# Reviewing a nanobody against a Chitinophagaceae blue copper domain

The surface this nanobody covers is a stretch of β-strands and adjoining loops on a blue (type 1) copper domain-containing protein from Chitinophagaceae. It offers backbone groups for hydrogen bonding among aliphatic and aromatic side chains. Every structure and binding effect described here is predicted by computation, not measured.

Target sequence: MKFSIGSLTVSSGTTVTWINDDDMAHTVTADDNSFNSGSLKKGDSYKHTFSGAGTYPYHCTFHPTMKANVVVSY

Starting nanobody: ELQLVESGGGLVQAGGSLTVSCAASGRTFSISVMGWSRQAPGKERELVAGIIRSGITIYADSVKGRFTISRDNAKNTLYLQMNSLKPEDTAMYYCAAQTGRGLIVIYHETFDYWGQGTQVTVSG

Here is the predicted structure of the unmutated complex.
Amino acid sequence: MKFSIGSLTVSSGTTVTWINDDDMAHTVTADDNSFNSGSLKKGDSYKHTFSGAGTYPYHCTFHPTMKANVVVSY
Amino acid sequence: ELQLVESGGGLVQAGGSLTVSCAASGRTFSISVMGWSRQAPGKERELVAGIIRSGITIYADSVKGRFTISRDNAKNTLYLQMNSLKPEDTAMYYCAAQTGRGLIVIYHETFDYWGQGTQVTVSG
Repeated sequence: MKFSIGSLTVSSGTTVTWINDDDMAHTVTADDNSFNSGSLKKGDSYKHTFSGAGTYPYHCTFHPTMKANVVVSY
Repeated sequence: ELQLVESGGGLVQAGGSLTVSCAASGRTFSISVMGWSRQAPGKERELVAGIIRSGITIYADSVKGRFTISRDNAKNTLYLQMNSLKPEDTAMYYCAAQTGRGLIVIYHETFDYWGQGTQVTVSG
């Protein structure tokens, strides 16, 4: 169980899409709570547009070891 | 090695339709996502459509309702059907692929493999 990319670098204003292709439900939850997909079942998707420069670690709330980050440059 | 080759680009009038294709060869069983990105002159590359191994599809808002991504697993070929084409759709269209499993992250820079592109020009 993991995010397909552990660290992604994007520019400000970028929209990133997550799709759950796993049989288990997951979330895309920012560590600072600035974004949260809620529960994504298999086939569900979530989009978030990153506007502020910085590093945004996020995790799955159902699986605490499931972590990644987005680095927003600009 | 995974190789991607696009074809089917060309000149089409506004309101018209065109299908572009991407043939995949090599380690095709490791692909988790295939997609189409485009880059217009002076613009950044943008993800247009994606399809994951399970068949789930995504589309950019700019092409919603007009473009359809599909694939033929027997031929290892990805398609993009483009309808109601606009001059703004003029771009180099790139086939792309990503490997990996789990909760799939999709953005144009998440793809590991790229074709050389096929030009689509919409006049009118």

Numbering is sequential along each chain and follows no antibody scheme. The binder's CDR3 loop runs along the target like an extra strand, with Ile104 and Ile106 pairing their backbones with target Ile19 and Thr17. Binder Leu103 sits among target Phe3, Trp18, His26, Met66 and their neighbours, while CDR2 covers target Ile19, Asp21 and Gly43. Each candidate is built on and compared with the current lead, initially this starting nanobody.

## 1. T110D

Binder Thr110, in CDR3, rests against target Ile5 and Leu8. With aspartate there, predicted affinity is essentially unchanged, and the change is not kept. The binder shifts, leaving Asp110 only grazing target Val10, Ser11 and Thr14. Binder Gln98 trades its hydrogen bond to target Ser4 for packing on Ile5, so gains and losses may cancel.

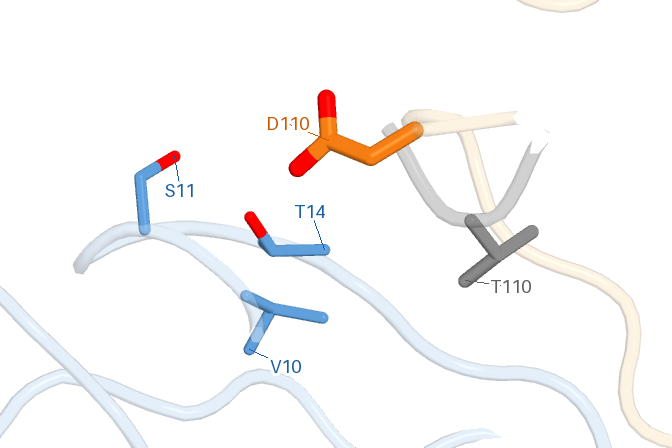
T110D near target Val10, Ser11 and Thr14 (blue), with the old binder laid onto the new pose, the old side chain gray and the new one orange. The close-ups each come from a single predicted structure, whose polar contacts are dashed; the discussion ignores those that don't recur across predictions.

## 2. I52E and R101I

Binder Ile52, in CDR2, lies against target Ile19 and Asp21, while Arg101 in CDR3 brushes target Lys2, Phe3 and Ser4. The candidate ranks worse and has no reliable placement. A glutamate beside target Asp21 could be repelled, though neither change is isolated.

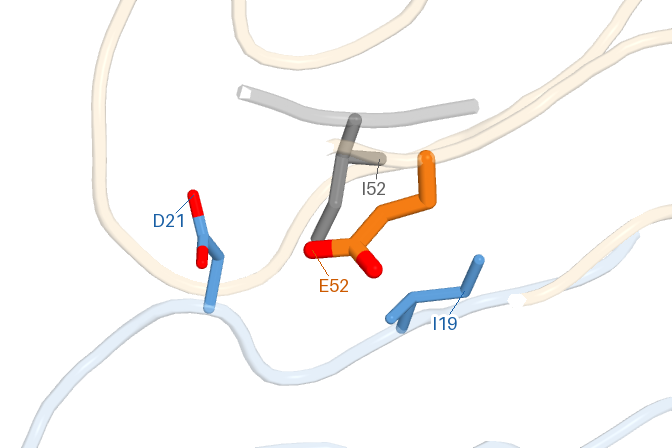
I52E beside target Ile19 and Asp21.

## 3. I52L

This change moves the branch point of the binder side chain that meets target Ile19 and Asp21. The predicted effect is neutral, and isoleucine stays. Leucine keeps the same partners, and binder Ser54 adds a backbone hydrogen bond to target Asp21. The site seems to accept more than one aliphatic shape.

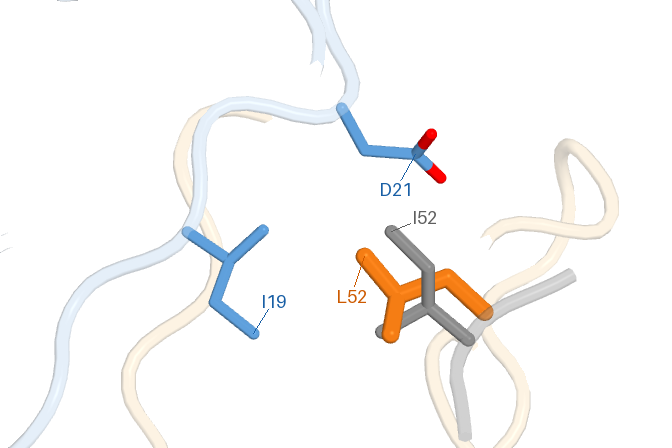
I52L with target Ile19 and Asp21.

## 4. G100N, L103G and Y107D

In CDR3, Gly100 has no steady partner, Leu103 fills the pocket around target Trp18, and Tyr107 covers target Val10 and hydrogen-bonds to Thr14. Together, the changes are predicted to destabilize the complex severely. No dependable pose emerges, plausibly because glycine empties the pocket and aspartate puts charge where a ring packed.

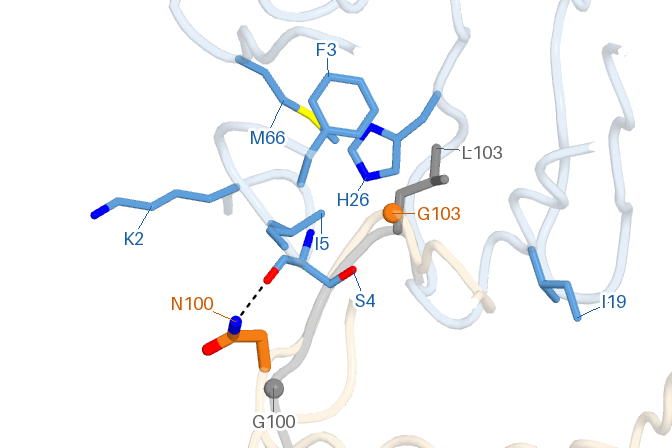
L103G and G100N with target Phe3, Ser4, His26 and Met66.

## 5. R101Q and I104T

Binder Arg101 lightly touches the target loop from Lys2 to Ser4, and binder Ile104 pairs with the backbone of target Ile19. Predicted affinity decreases, and the binder's position becomes uncertain. The old contacts do not explain this, since threonine could offer the same backbone bond.

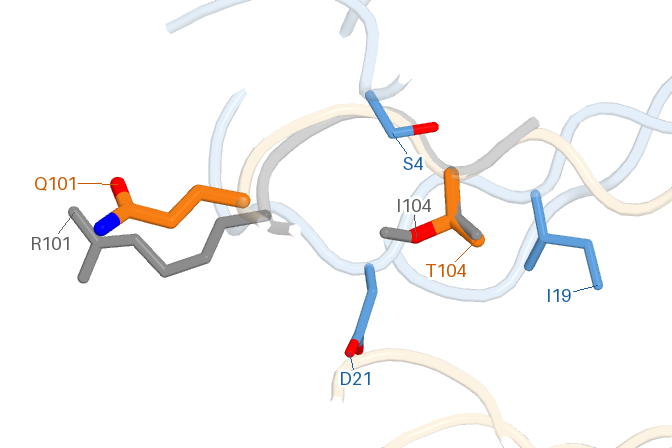
I104T and R101Q near target Ser4, Ile19 and Asp21.

## 6. Q98V and I104Q

Gln98 in CDR3 hydrogen-bonds to target Ser4, while binder Ile104 holds target Ile19 through its backbone. The predicted effect is negative, with no convincing pose. Valine cannot make the side-chain bond to Ser4, but either change could be responsible.

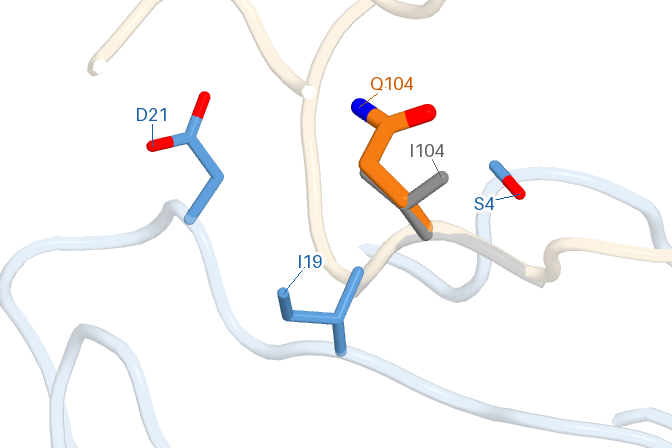
I104Q with target Ser4, Ile19 and Asp21.

## 7. R53Y, Q98L and Y107E

Arg53 in CDR2 skims target Asp21, and binder Gln98 and Tyr107 hydrogen-bond to target Ser4 and Thr14, respectively. This combination ranks worse and cannot be placed with confidence. One possible cost is replacing a ring with a carboxylate beside nonpolar target Val10.

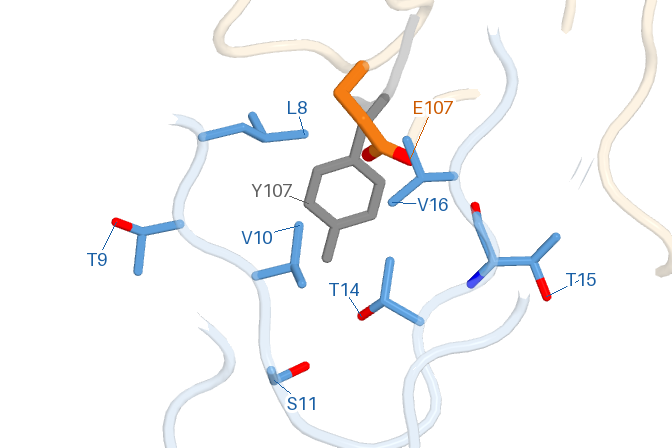
Y107E among target Val10, Thr14 and Val16.

## 8. L103V, I106Q and E109H

Binder Leu103 occupies the pocket, Ile106 pairs with target Thr17 and leans on Ile19, and binder Glu109 just reaches target Thr9. The changes are predicted to destabilize the complex, and its arrangement is unresolved. Valine may be too short for the pocket, or glutamine too polar for target Ile19.

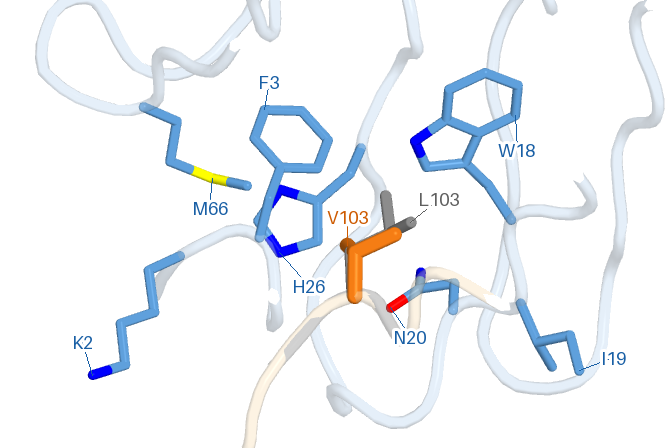
L103V among target Phe3, Trp18, His26 and Met66.

## 9. S54T, G102K and Y107L

Ser54 in CDR2 hydrogen-bonds to target Asp21. In CDR3, Gly102 passes close to target Lys2 and Asp22, and Tyr107 covers target Val10 and Thr14. Predicted affinity falls. Without a trustworthy pose, crowding at position 102 and loss of the flat ring at 107 remain only possible explanations.

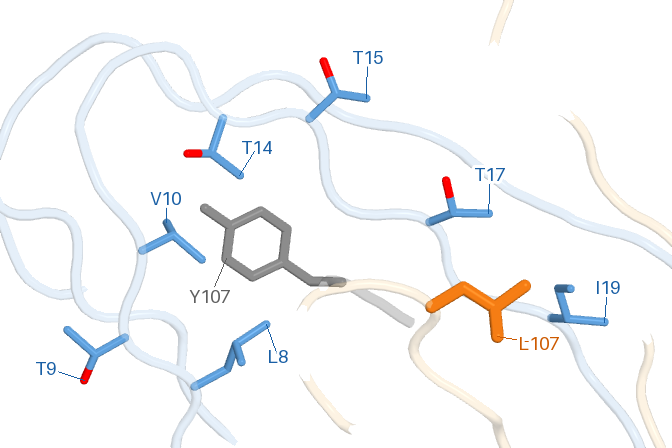
Y107L near target Leu8, Val10 and Thr14.

## 10. G102I and T110N

Binder Gly102 makes glancing contact with target Lys2, Ile19, Asp21 and Asp22, while binder Thr110 meets target Ile5 and Leu8. The pair ranks worse and yields no clear binding geometry. The loop may need glycine's small size or flexibility just before Leu103, although this change is not tested alone.

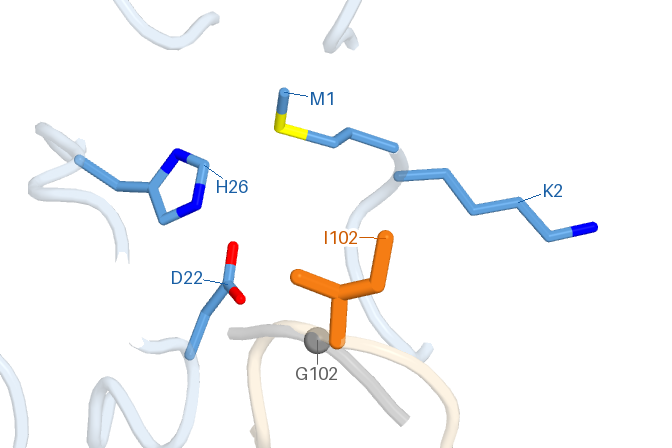
G102I beside target Lys2, Asp22 and His26.

## 11. V105I

Val105 in CDR3 nestles against target Ile5 and Trp18, with a backbone hydrogen bond to Ser4. Adding a single carbon is predicted to destabilize the complex. The binder no longer settles into a reliable pose, which suggests little spare room here.

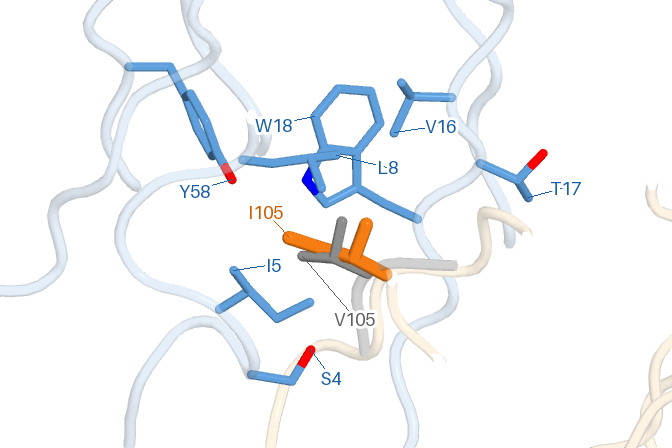
V105I among target Ile5, Leu8, Val16 and Trp18.

## 12. I52R and V105W

Larger residues replace binder Ile52, beside target Ile19 and Asp21, and binder Val105, beside target Ile5 and Trp18. The predicted effect is negative, and the placement is doubtful. Tryptophan probably overfills a site that already disfavors isoleucine, though arginine may contribute.

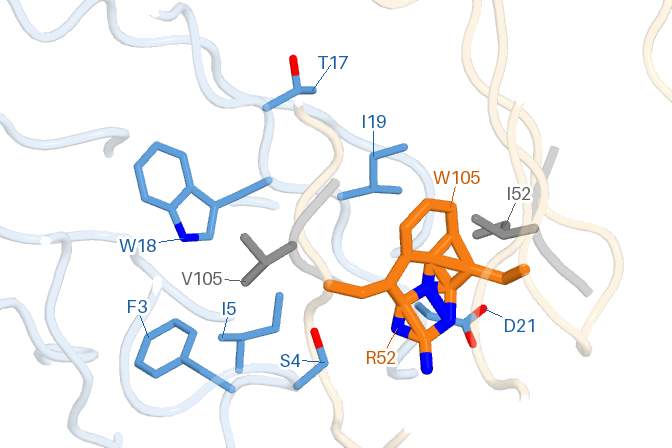
V105W and I52R with target Ile5, Trp18, Ile19 and Asp21.

## 13. I52N and T110F

Binder Ile52 covers target Ile19 and Asp21, and binder Thr110 lies on target Ile5 and Leu8. Predicted affinity decreases, with no well-defined complex. Asparagine may give up useful nonpolar packing, or phenylalanine may be too bulky.

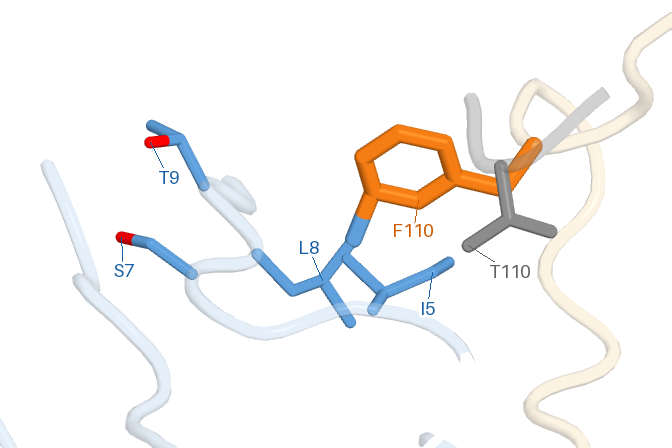
T110F beside target Ile5, Ser7, Leu8 and Thr9.

## 14. Y107H

Binder Tyr107 lies across target Val10 and Thr14 and hydrogen-bonds to the latter. Histidine ranks better, making this candidate the current lead. The smaller ring keeps the packing but loses the hydrogen bond, so the contacts do not explain the gain. A compact, polar ring may simply fit more comfortably.

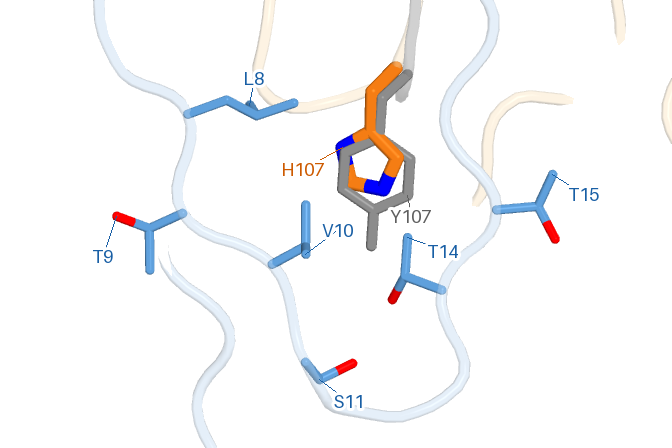
Y107H with target Val10, Ser11 and Thr14.

## 15. I52V, I104N and I106V

All three binder isoleucines meet target Ile19, positions 52 and 106 by packing and 104 through its backbone. Predicted affinity increases, and all three changes join His107 in the current lead.

Both valines keep their predecessors' contacts. Asn104 retains the strand pairing, packs against target Ile19 and adds a side-chain hydrogen bond to its backbone. Elsewhere, binder Ser54 and Leu103 gain backbone hydrogen bonds to target Asp21 and Ser4, though Leu103 loses touch with target Val28. Smaller side chains may let the surfaces seat more closely, but no single change can take the credit.

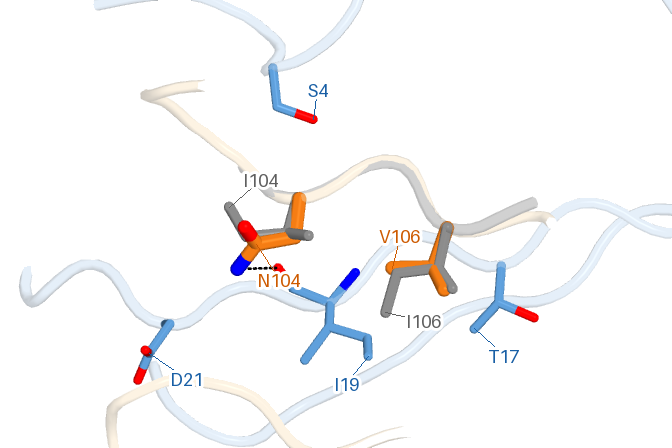
I104N and I106V with target Ser4, Thr17, Ile19 and Asp21.

## 16. Q98T and R101N

In the current lead, binder Gln98 only grazes target Ser4, while binder Arg101 pairs with that residue backbone to backbone. The predicted effect is strongly negative. Thr98 has no lasting contact, and Asn101 loses the bond, merely brushing target Lys2 and Ser4. The changes may disturb the shape of CDR3, since these modest losses hardly explain so large a drop.

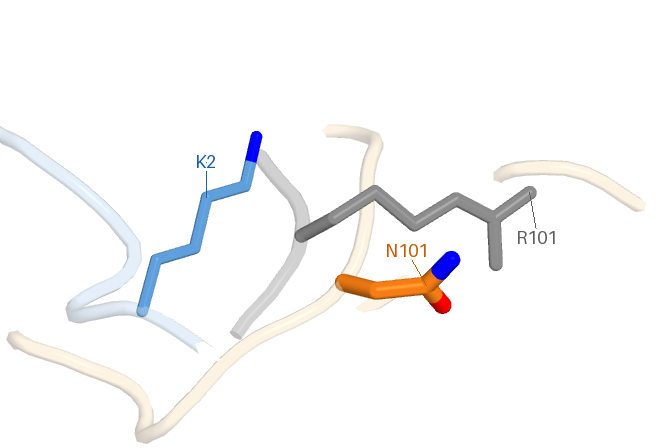
R101N near target Lys2.

## 17. S54N and G100L

Binder Ser54 holds target Asp21 through both side chain and backbone, and binder Gly100 lightly touches target Ser4. This candidate ranks far worse and lacks a credible pose. Asparagine may not reproduce serine's short reach to the aspartate, and leucine may crowd or stiffen CDR3.

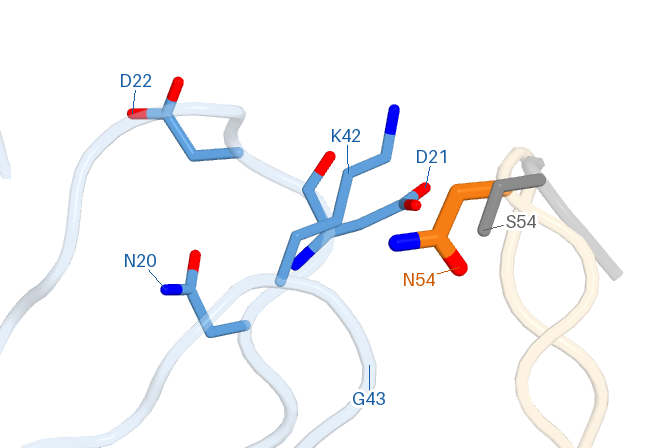
S54N near target Asn20, Asp21 and Asp22, with the variant laid onto the earlier design's pose.

## 18. R101Q and V105T

Binder Arg101 bonds to the backbone of target Ser4, and binder Val105 sits against target Ile5 and Trp18. The pair is predicted to stabilize the complex, and both changes are kept.

Thr105 preserves valine's contacts and adds a hydrogen bond to target Trp18. Gln101 loses the backbone bond, which is therefore apparently dispensable. Binder His107 now hydrogen-bonds to target Thr14 and reaches Val16, and binder Lys64 no longer lies close to the like-charged target Lys47. Threonine plausibly helps by supplying a hydroxyl within valine's size, though its effect is not isolated.

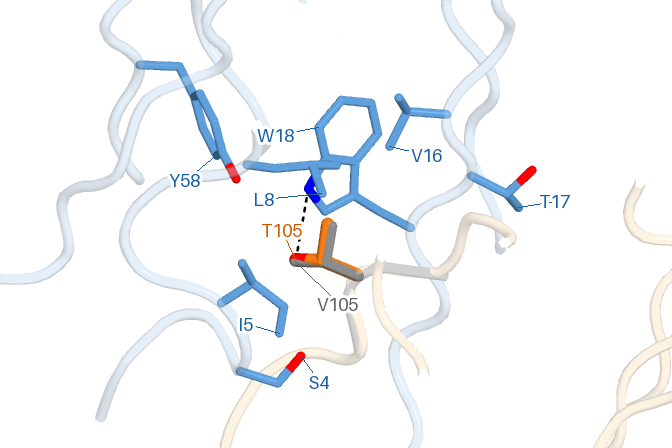
V105T among target Ser4, Ile5, Val16 and Trp18.

## What this target wants from a binder

Candidate 18 is the best overall, carrying I52V, R101Q, I104N, V105T, I106V and Y107H. It ranks far better than the start, and its interface is predicted with confidence.

Final sequence: ELQLVESGGGLVQAGGSLTVSCAASGRTFSISVMGWSRQAPGKERELVAGIVRSGITIYADSVKGRFTISRDNAKNTLYLQMNSLKPEDTAMYYCAAQTGQGLNTVHHETFDYWGQGTQVTVSG

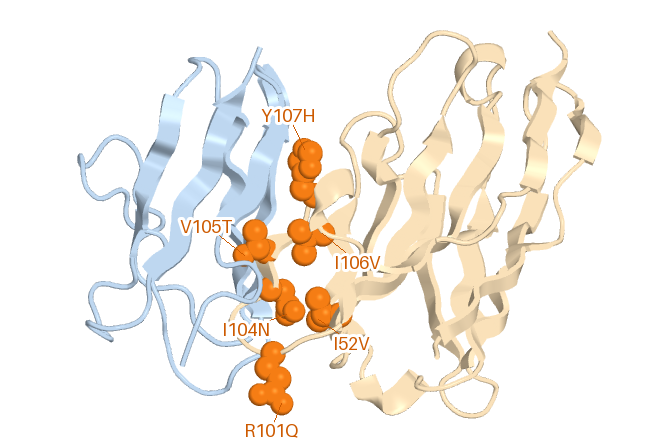
The final complex, with the target pale blue, the binder pale orange and side chains that differ from the start as orange spheres.

The predictions favor a CDR3 whose backbone pairs with target Lys2, Ser4, Thr17 and Ile19, with Leu103 in the pocket lined by target Phe3, Trp18, His26 and Met66. Around that anchor they favor compact hydrogen-bonding side chains: asparagine at 104, threonine at 105 and histidine at 107.

Modest aliphatic residues at binder positions 52 and 106 cover target Ile19, helped by binder Ile56 and Ile58. The modelled interface also keeps binder Ser54 on target Asp21, binder Thr110 on target Ile5 and Leu8, and a salt bridge from framework Asp61 to target Lys47.

The clearest thing to avoid is extra bulk at 105. The predictions also disfavor candidates that shorten Leu103, replace Ser54, Gly100 or Gly102, put polar or charged residues at 52, or remove the ring at 107. Those warnings rest on combined changes and deserve caution: R101Q appears both in a candidate that ranks worse and in the best design.